# Mutants of a minibinder against diadenosine tetraphosphate hydrolase

The target is bacterial diadenosine tetraphosphate hydrolase.

Target sequence: MATQNIDFDNITYLQSGNFRQQQAYTTLKNNQILLKLQDYNPILVGTIPINIDIENSDLDIICFTKNKEEFKKLILANFSNEKNFTIRERVISGNLAIIANFIIDEFEIEIFGQNIPVKQQFGYRHMLIEDQLLKEHGEQFRQKIIALKQQGHKTEPAFGIALGLTGNPYLELLRFEKNNNKSNL

Starting binder sequence: NKLTGEEREEAERERIKEQIEILKLGIKYQQEAIQKTKSPEKREDFKEAYKKSLEAYIRYKEKLAQ

A model of the two together, with the target as the first chain:
């Protein structure tokens, strides 16, 4: 069943979404943010793509880079003059990440790059799992997640609470990932 | 309050110094991109970013001198 599945590989689905999703589309499009990152397989992830955002939700873009220095140069060349620009390196679970933050049109934007293909990164996998759970459990479940996030819970912990998970929600949610025959092809 | 005011001024000066270093790196890489990119459209985008970076650099240098 392929109807109504969102293609997260591009942002066109944001145009017909809620008001915040439409604002995100306009900001990303007008500033050519994904086009500037096109060599690094950029994907918008987080809560805005799956319609569980709250008022202060960020725009999170994950990237795949095999060369951290070339990636840093590109980010600095395109974005270093943006409001509140920062860039830093962090080691996350043994993998180096390049993280840049800045502000455009009142959106806090985060660009996150690792030497891990973007569809294998936790940010993408969590988003797909969360989108699946929202579709399976329906609108009351969505509203419960949003309420927990408004209380200050981060997204994965909020799903953990709503699902009754007792372990680390960032790992426990991965158990809901669906591998079907298409993923083997 | 005077103690917190002095600490805020020092933190602001340090933040400005950090922004200047980021801008210098950005300018360096904008100049490299202008030279290397094959796309006329991308080259013009980098030239515009370079102009904006130079303007910001001058403003931050002036703030630091005050």
């Amino acid at each position: 069943m392929a109807t109504q599945n969102i293609d997260f590989d591009n942002i066109t689905y944001l145009q017909s979404g809620n008001f915040r999703q439409q604002q995100a589309y306009t900001t990303l499009k007008n500033n050519q943010i994904l086009l500037k990152l096109q060599d690094y397989n950029p994907i918008l992830v987080g809560t805005i793509p799956i319609n569980i955002d709250i008022e202060n939700s960020d725009l999170d873009i994950i990237c795949f880079t095999k060369n951290k220095e070339e990636f840093k140069k590109l980010i600095l060349a395109n974005f270093s003059n943006e409001k509140n620009f920062t860039i830093r390196e962090r080691v996350i679970s043994g993998n180096l990440a390049i993280i840049a933050n800045f502000i455009i049109d009142e959106f806090e934007i985060e660009i996150f790059g690792q030497n891990i293909p973007v569809k294998q990164q936790f940010g993408y996998r969590h988003m797909l799992i969360e989108d699946q759970l929202l579709k399976e459990h329906g609108e009351q479940f969505r509203q419960k997640i949003i309420a927990l996030k408004q209380q200050g819970h981060k997204t994965e912990p909020a799903f953990g609470i709503a699902l009754g998970l007792t372990g680390n929600p960032y790992l426990e949610l991965l158990r809901f990932e669906k591998n079907n025959n298409k993923s083997n092809l | 309050n005077k103690l917190t005011g002095e600490e805020r001024e020092e933190a602001e000066r340090e933040r400005i110094k950090e922004q200047i270093e980021i801008l210098k790196l950005g300018i360096k890489y904008q100049q490299e991109a202008i030279q290397k990119t094959k796309s006329p459209e991308k080259r013009e985008d980098f030239k515009e970013a370079y102009k904006k970076s130079l303007e910001a650099y001058i403003r931050y240098k002036e703030k630091l001198a005050q």

All structures and outcomes here are predictions from a structural model, and none has been verified by measurement.

1. Should we change G to K at position 26 and Y to W at position 29, both in the binder's first helix, predicted recognition of the target deteriorates sharply. In the starting design, G26 grazes target L76, A77 and S80, while Y29 rests against target K73 and L76. The mutant cannot be placed reliably. Crowding is plausible, but either mutation could be responsible.

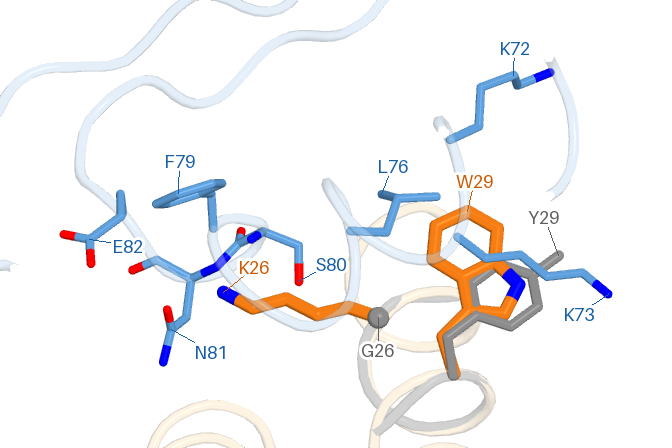
K26 and W29 overlaid on the earlier pose near target K73, L76 and S80, with old side chains gray, new ones orange and target residues blue. Here and below, any dashes link polar atoms that lie close in one sampled model; some don't hold up in repeat predictions, and the text doesn't count them.

2. Next is Y to Q at position 29, and the prediction is much weaker binding. No dependable binding mode emerges. Glutamine probably cannot replace the broad surface that the ring offers to K73 and L76 on the target helix.

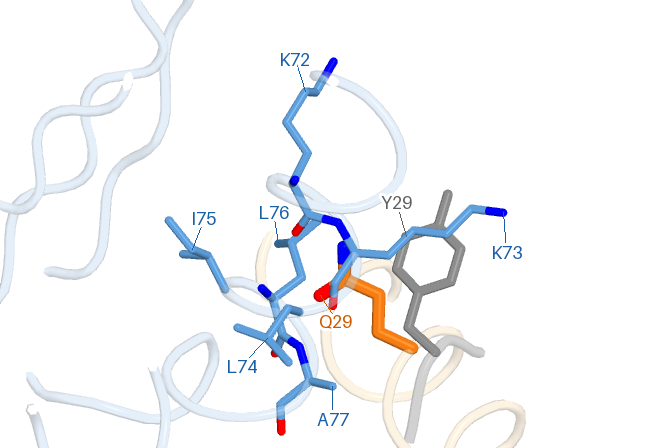
Y to Q at position 29, overlaid on the earlier pose beside target K73, L76 and A77.

3. As a result of L to V at position 25 and Y to F at position 29, predicted affinity falls steeply. Both original residues lie by target L76, L25 only marginally, and the mutant has no settled placement. Phenylalanine keeps the ring, so the missing hydroxyl, valine's poorer fit in a helix, or both may matter.

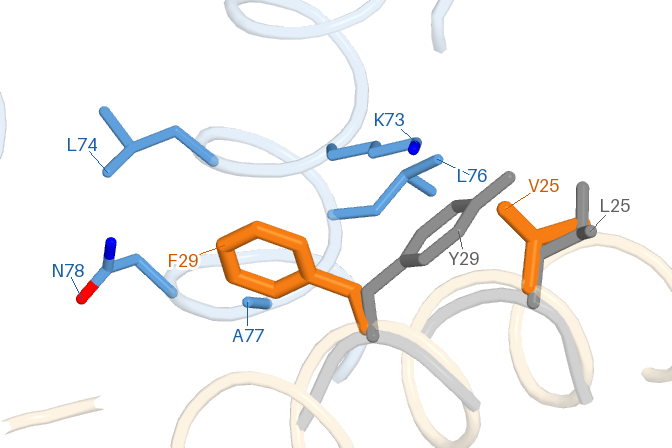
V25 and F29 superimposed on the earlier pose, with target K73, L76 and A77.

4. If we change G to L at position 26, modelled recognition becomes far worse. The model no longer docks the binder with confidence. Glycine's light contact with target L76, A77 and S80 may signal a close approach with little room for a side chain.

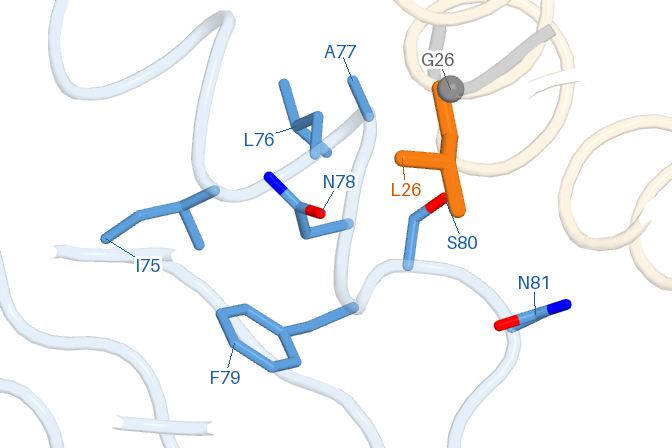
G to L at position 26, overlaid on the earlier pose near target L76, A77 and S80.

5. For G to A at position 26 with K to E at position 42, the prediction is greatly reduced binding. K42, in the binder's second helix, initially just brushes target Q38, and the mutant's placement is uncertain. The added methyl could crowd the target, or glutamate could be repelled by target D39.

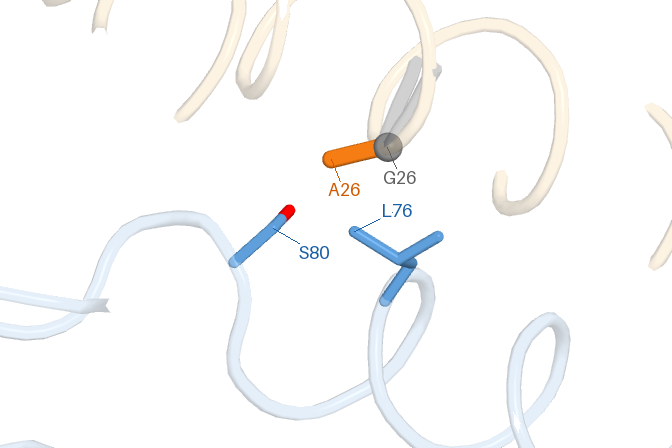
G to A at position 26, superimposed on the earlier pose beside target L76 and S80.

6. With G to E at position 26, computed affinity drops sharply. There is again no trustworthy complex to inspect, but placing both bulk and charge against target L76 and A77 is likely to be costly.

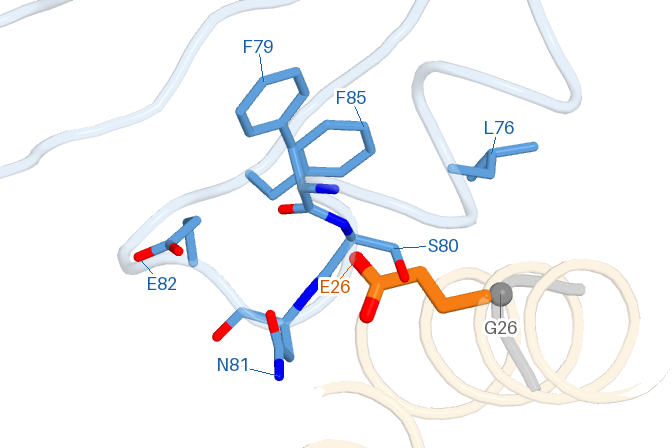
G to E at position 26, overlaid on the earlier pose near target L76, S80 and E82.

7. Should we combine L to F at position 25 with Y to E at position 29, recognition is expected to deteriorate badly. The binder finds no clear position. Losing the ring that covers target K73 and L76 would fit mutant 2, although the larger residue at 25 may contribute.

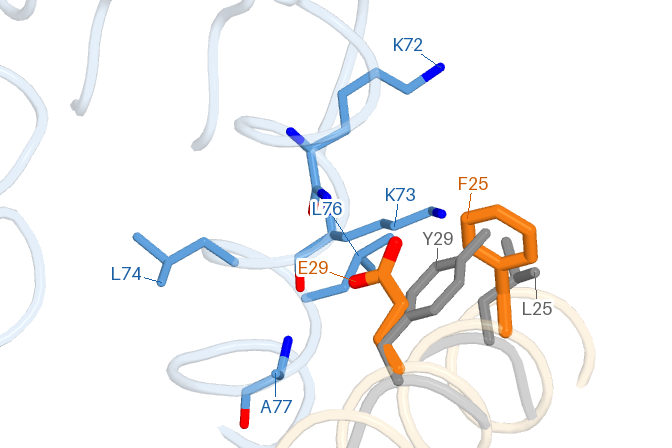
F25 and E29 superimposed on the earlier pose, with target K73, L76 and A77.

8. Turning to K to Q at position 42, the prediction is far weaker binding. The mutant has no reliable docking. Lysine's slight contact with target Q38 does not explain so large an effect, though its positive charge may matter.

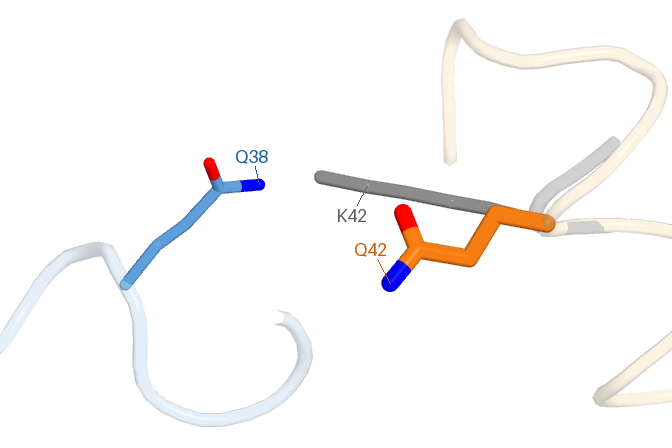
K to Q at position 42, overlaid on the earlier pose beside target Q38.

9. As a result of Q to A at position 30, predicted affinity increases greatly. This first-helix glutamine lies against target A77 and hydrogen bonds to its backbone. Alanine gives up the bond but keeps the packing, while binder F46 gains contact with target L74 and binder K52 with target N81. The small, helix-friendly residue probably lets both helices seat better. This becomes the best design so far, and A30 is carried forward.

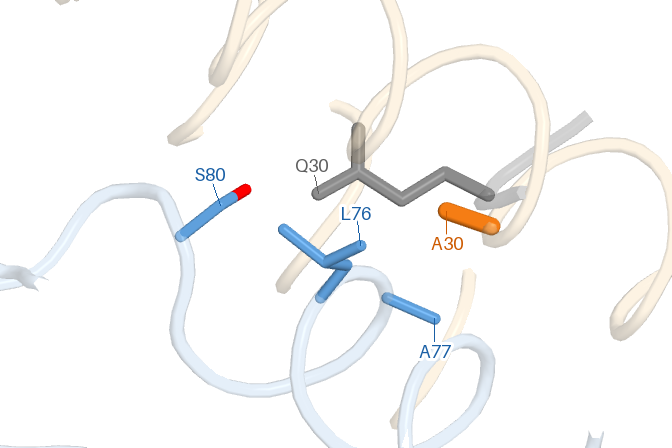
Q to A at position 30, with target L76, A77 and S80.

10. If we now change Q to M at position 19, modelled recognition deteriorates severely. In the best design so far, this first-helix glutamine only skims target F85. Methionine instead meets target A147, with the binder in a different pose, so the greasier side chain may encourage a competing, poorer arrangement.

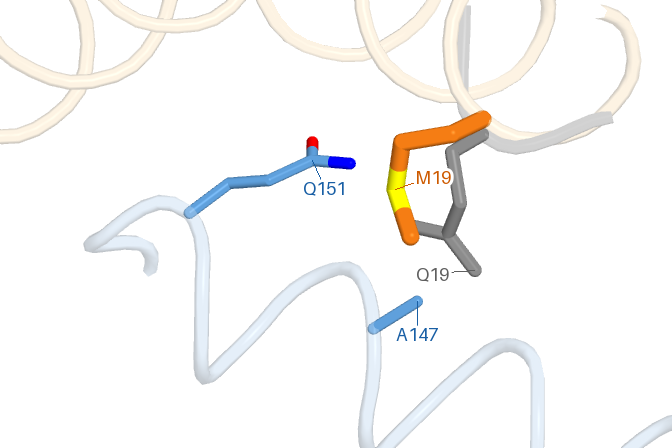
Q to M at position 19 near target A147 and Q151, with the old binder overlaid on the new pose.

11. Next come D to R at position 45 and Y to N at position 60, both in the second helix, and the prediction is much stronger binding. D45 hardly reaches target Q32, whereas arginine lies along it and hydrogen bonds to target Q38. Binder A49 also gains packing with target N78, and binder S53 a hydrogen bond to target N81. Position 60 makes no persistent contact either way. Arginine's reach is an attractive explanation, but neither mutation is tested alone. Both are kept in the best design so far.

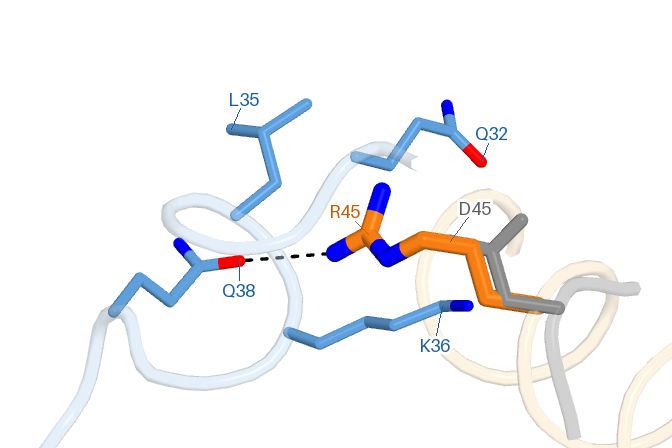
D to R at position 45, with target Q32, L35, K36 and Q38.

12. With G to A at position 26 on this background, computed affinity decreases. Alanine grazes target L76, A77 and S80 as glycine does, but binder A30 loses its packing against target A77, and binder F46 against target L74 and N78. Even a methyl seems to wedge the surfaces apart.

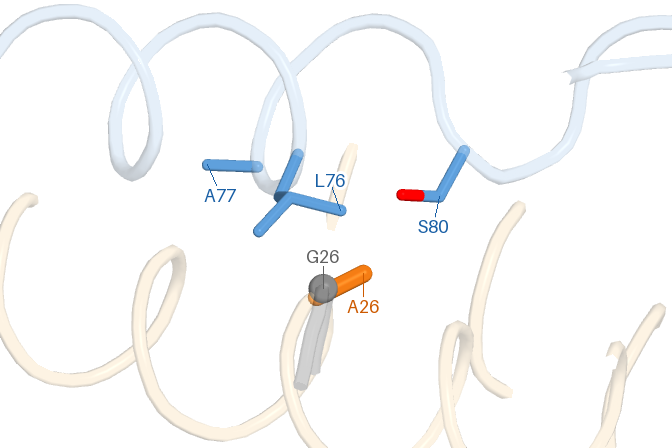
G to A at position 26, with target L76, A77 and S80.

13. Should we change G to Y at position 26 and A to Y at position 49, predicted recognition becomes far worse. The small originals face target L76, A77 and S80, and target N78, respectively, and the mutant cannot be positioned with confidence. One or both rings probably lack room.

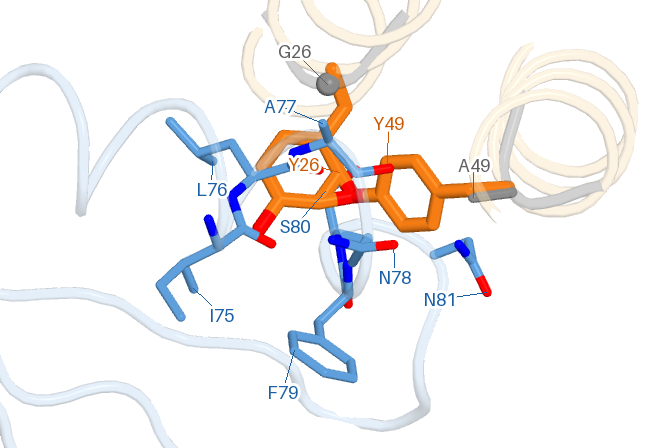
Y26 and Y49 overlaid on the earlier pose near target L76, A77, N78 and S80.

14. For K to H at position 42, the prediction is reduced binding. In the best design so far, K42 leans on target Q38 and forms a salt bridge with target D39. Histidine keeps the Q38 contact and hydrogen bonds to it, but the salt bridge goes, as does binder R45's bond to Q38. A shorter, mostly neutral side chain apparently suits this loop less well.

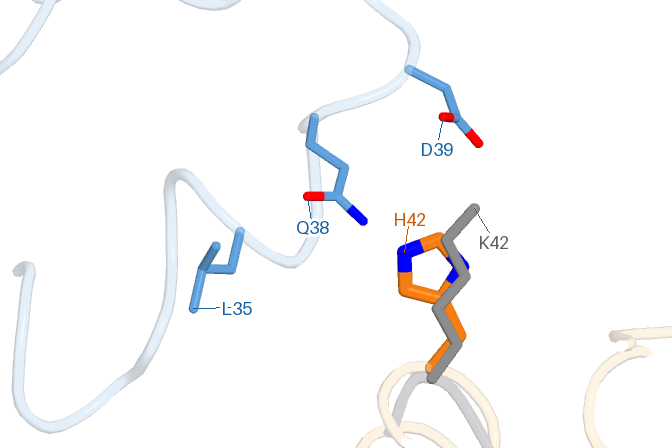
K to H at position 42, with target L35, Q38 and D39.

15. As a result of L to I at position 23 and K to I at position 52, modelled affinity decreases. L23 covers target S80 and N81, but I23 retains only N81, and I52 largely gives up lysine's contact with N81. Binder R45 also loses its packing with target Q32, and binder F46 and A49 theirs with target N78. Beta-branched residues may fit poorly around this loop, though the two effects cannot be separated.

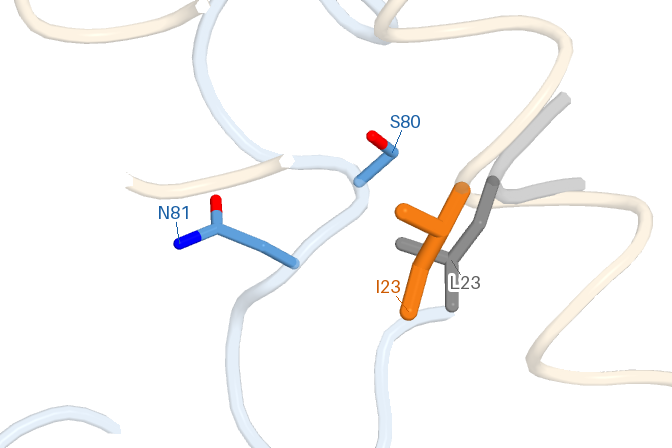
L to I at position 23, with target S80 and N81.

16. If we change only L to N at position 23, recognition is expected to deteriorate. Leucine's packing against target S80 and N81 shrinks to a glancing contact with S80. Binder A49 loses target N78, and binder S53 its hydrogen bond to target N81. Leucine's nonpolar bulk probably steadies the binder against the loop.

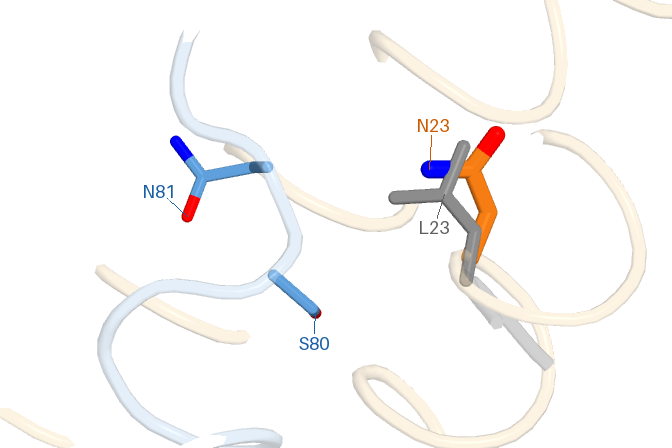
L to N at position 23, with target S80 and N81.

17. Turning to R to I at position 45 with S to T at position 53, predicted binding is about the same. Isoleucine keeps target Q32 and trades the Q38 hydrogen bond for packing against target L35 and K36, while threonine preserves the bond to target N81. Binder A56 gains contact with N81 as binder L23 loses it, and binder A49 parts from target N78. Gains and losses seem to cancel, and neither mutation is kept.

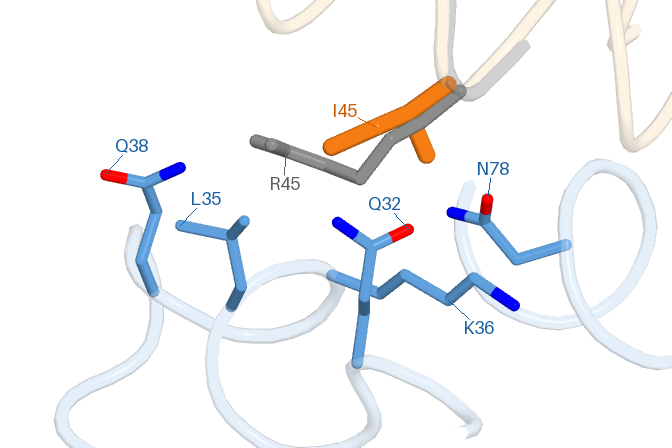
R to I at position 45, with target Q32, L35, K36 and Q38.

18. With Y to I at position 29 and A to N at position 49, computed affinity falls steeply. I29 still contacts target K73, L76 and A77, and N49 stays against target N78 while adding hydrogen bonds to it and to target K36. However, binder R45 loses its bond to target Q38, and binder K52 and S53 lose their hold on target N81. The new bonds may come at the price of shifting the second helix, or the missing ring may be the larger cost.

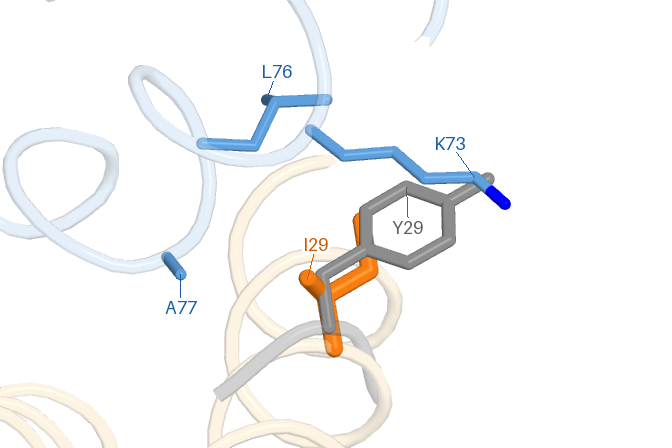
Y to I at position 29, with target K73, L76 and A77.

The best design overall is mutant 11, which carries Q to A at position 30, D to R at position 45 and Y to N at position 60. It is predicted to bind far better than the start, with a confidently modelled interface.

Final sequence: NKLTGEEREEAERERIKEQIEILKLGIKYAQEAIQKTKSPEKRERFKEAYKKSLEAYIRNKEKLAQ

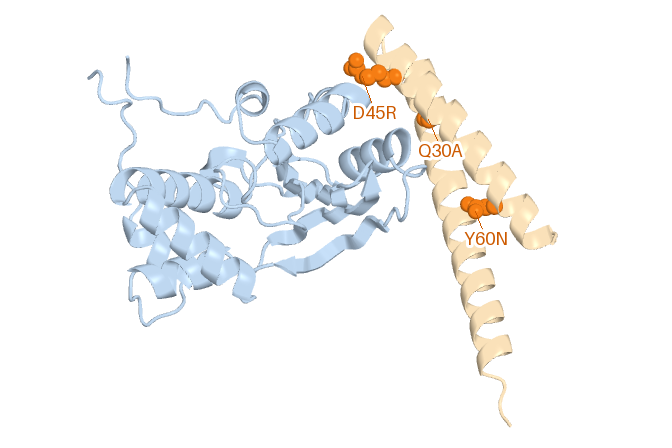
The whole final complex, with the target pale blue, the binder pale orange and side chains that differ from the start as orange spheres.

The predictions favor a close fit against the target helix from K73 to N78. On the binder's first helix, that means glycine at 26 and alanine at 30, with L25 against target L76 and Y29 across target K73, L76 and A77. Every mutant that replaces Y29 fares far worse, although only glutamine is tested alone. From the second helix, F46 covers target L74, A77 and N78, and the small A49 sits against N78.

At the target's loops, the predictions favor nonpolar packing supported by polar contacts. Binder I22 meets target F85, binder L23 covers target S80 and N81, and binder K52 and a hydroxyl at 53 engage N81. Position 42 does best with lysine, which pairs with target D39. Position 45 takes arginine, or isoleucine when accompanied by T53. The changes to avoid are adding a side chain at 26, removing the positive charge at 42, and putting asparagine at 23 or methionine at 19. Enlarging A49 is also suspect, though it is only tested alongside other mutations.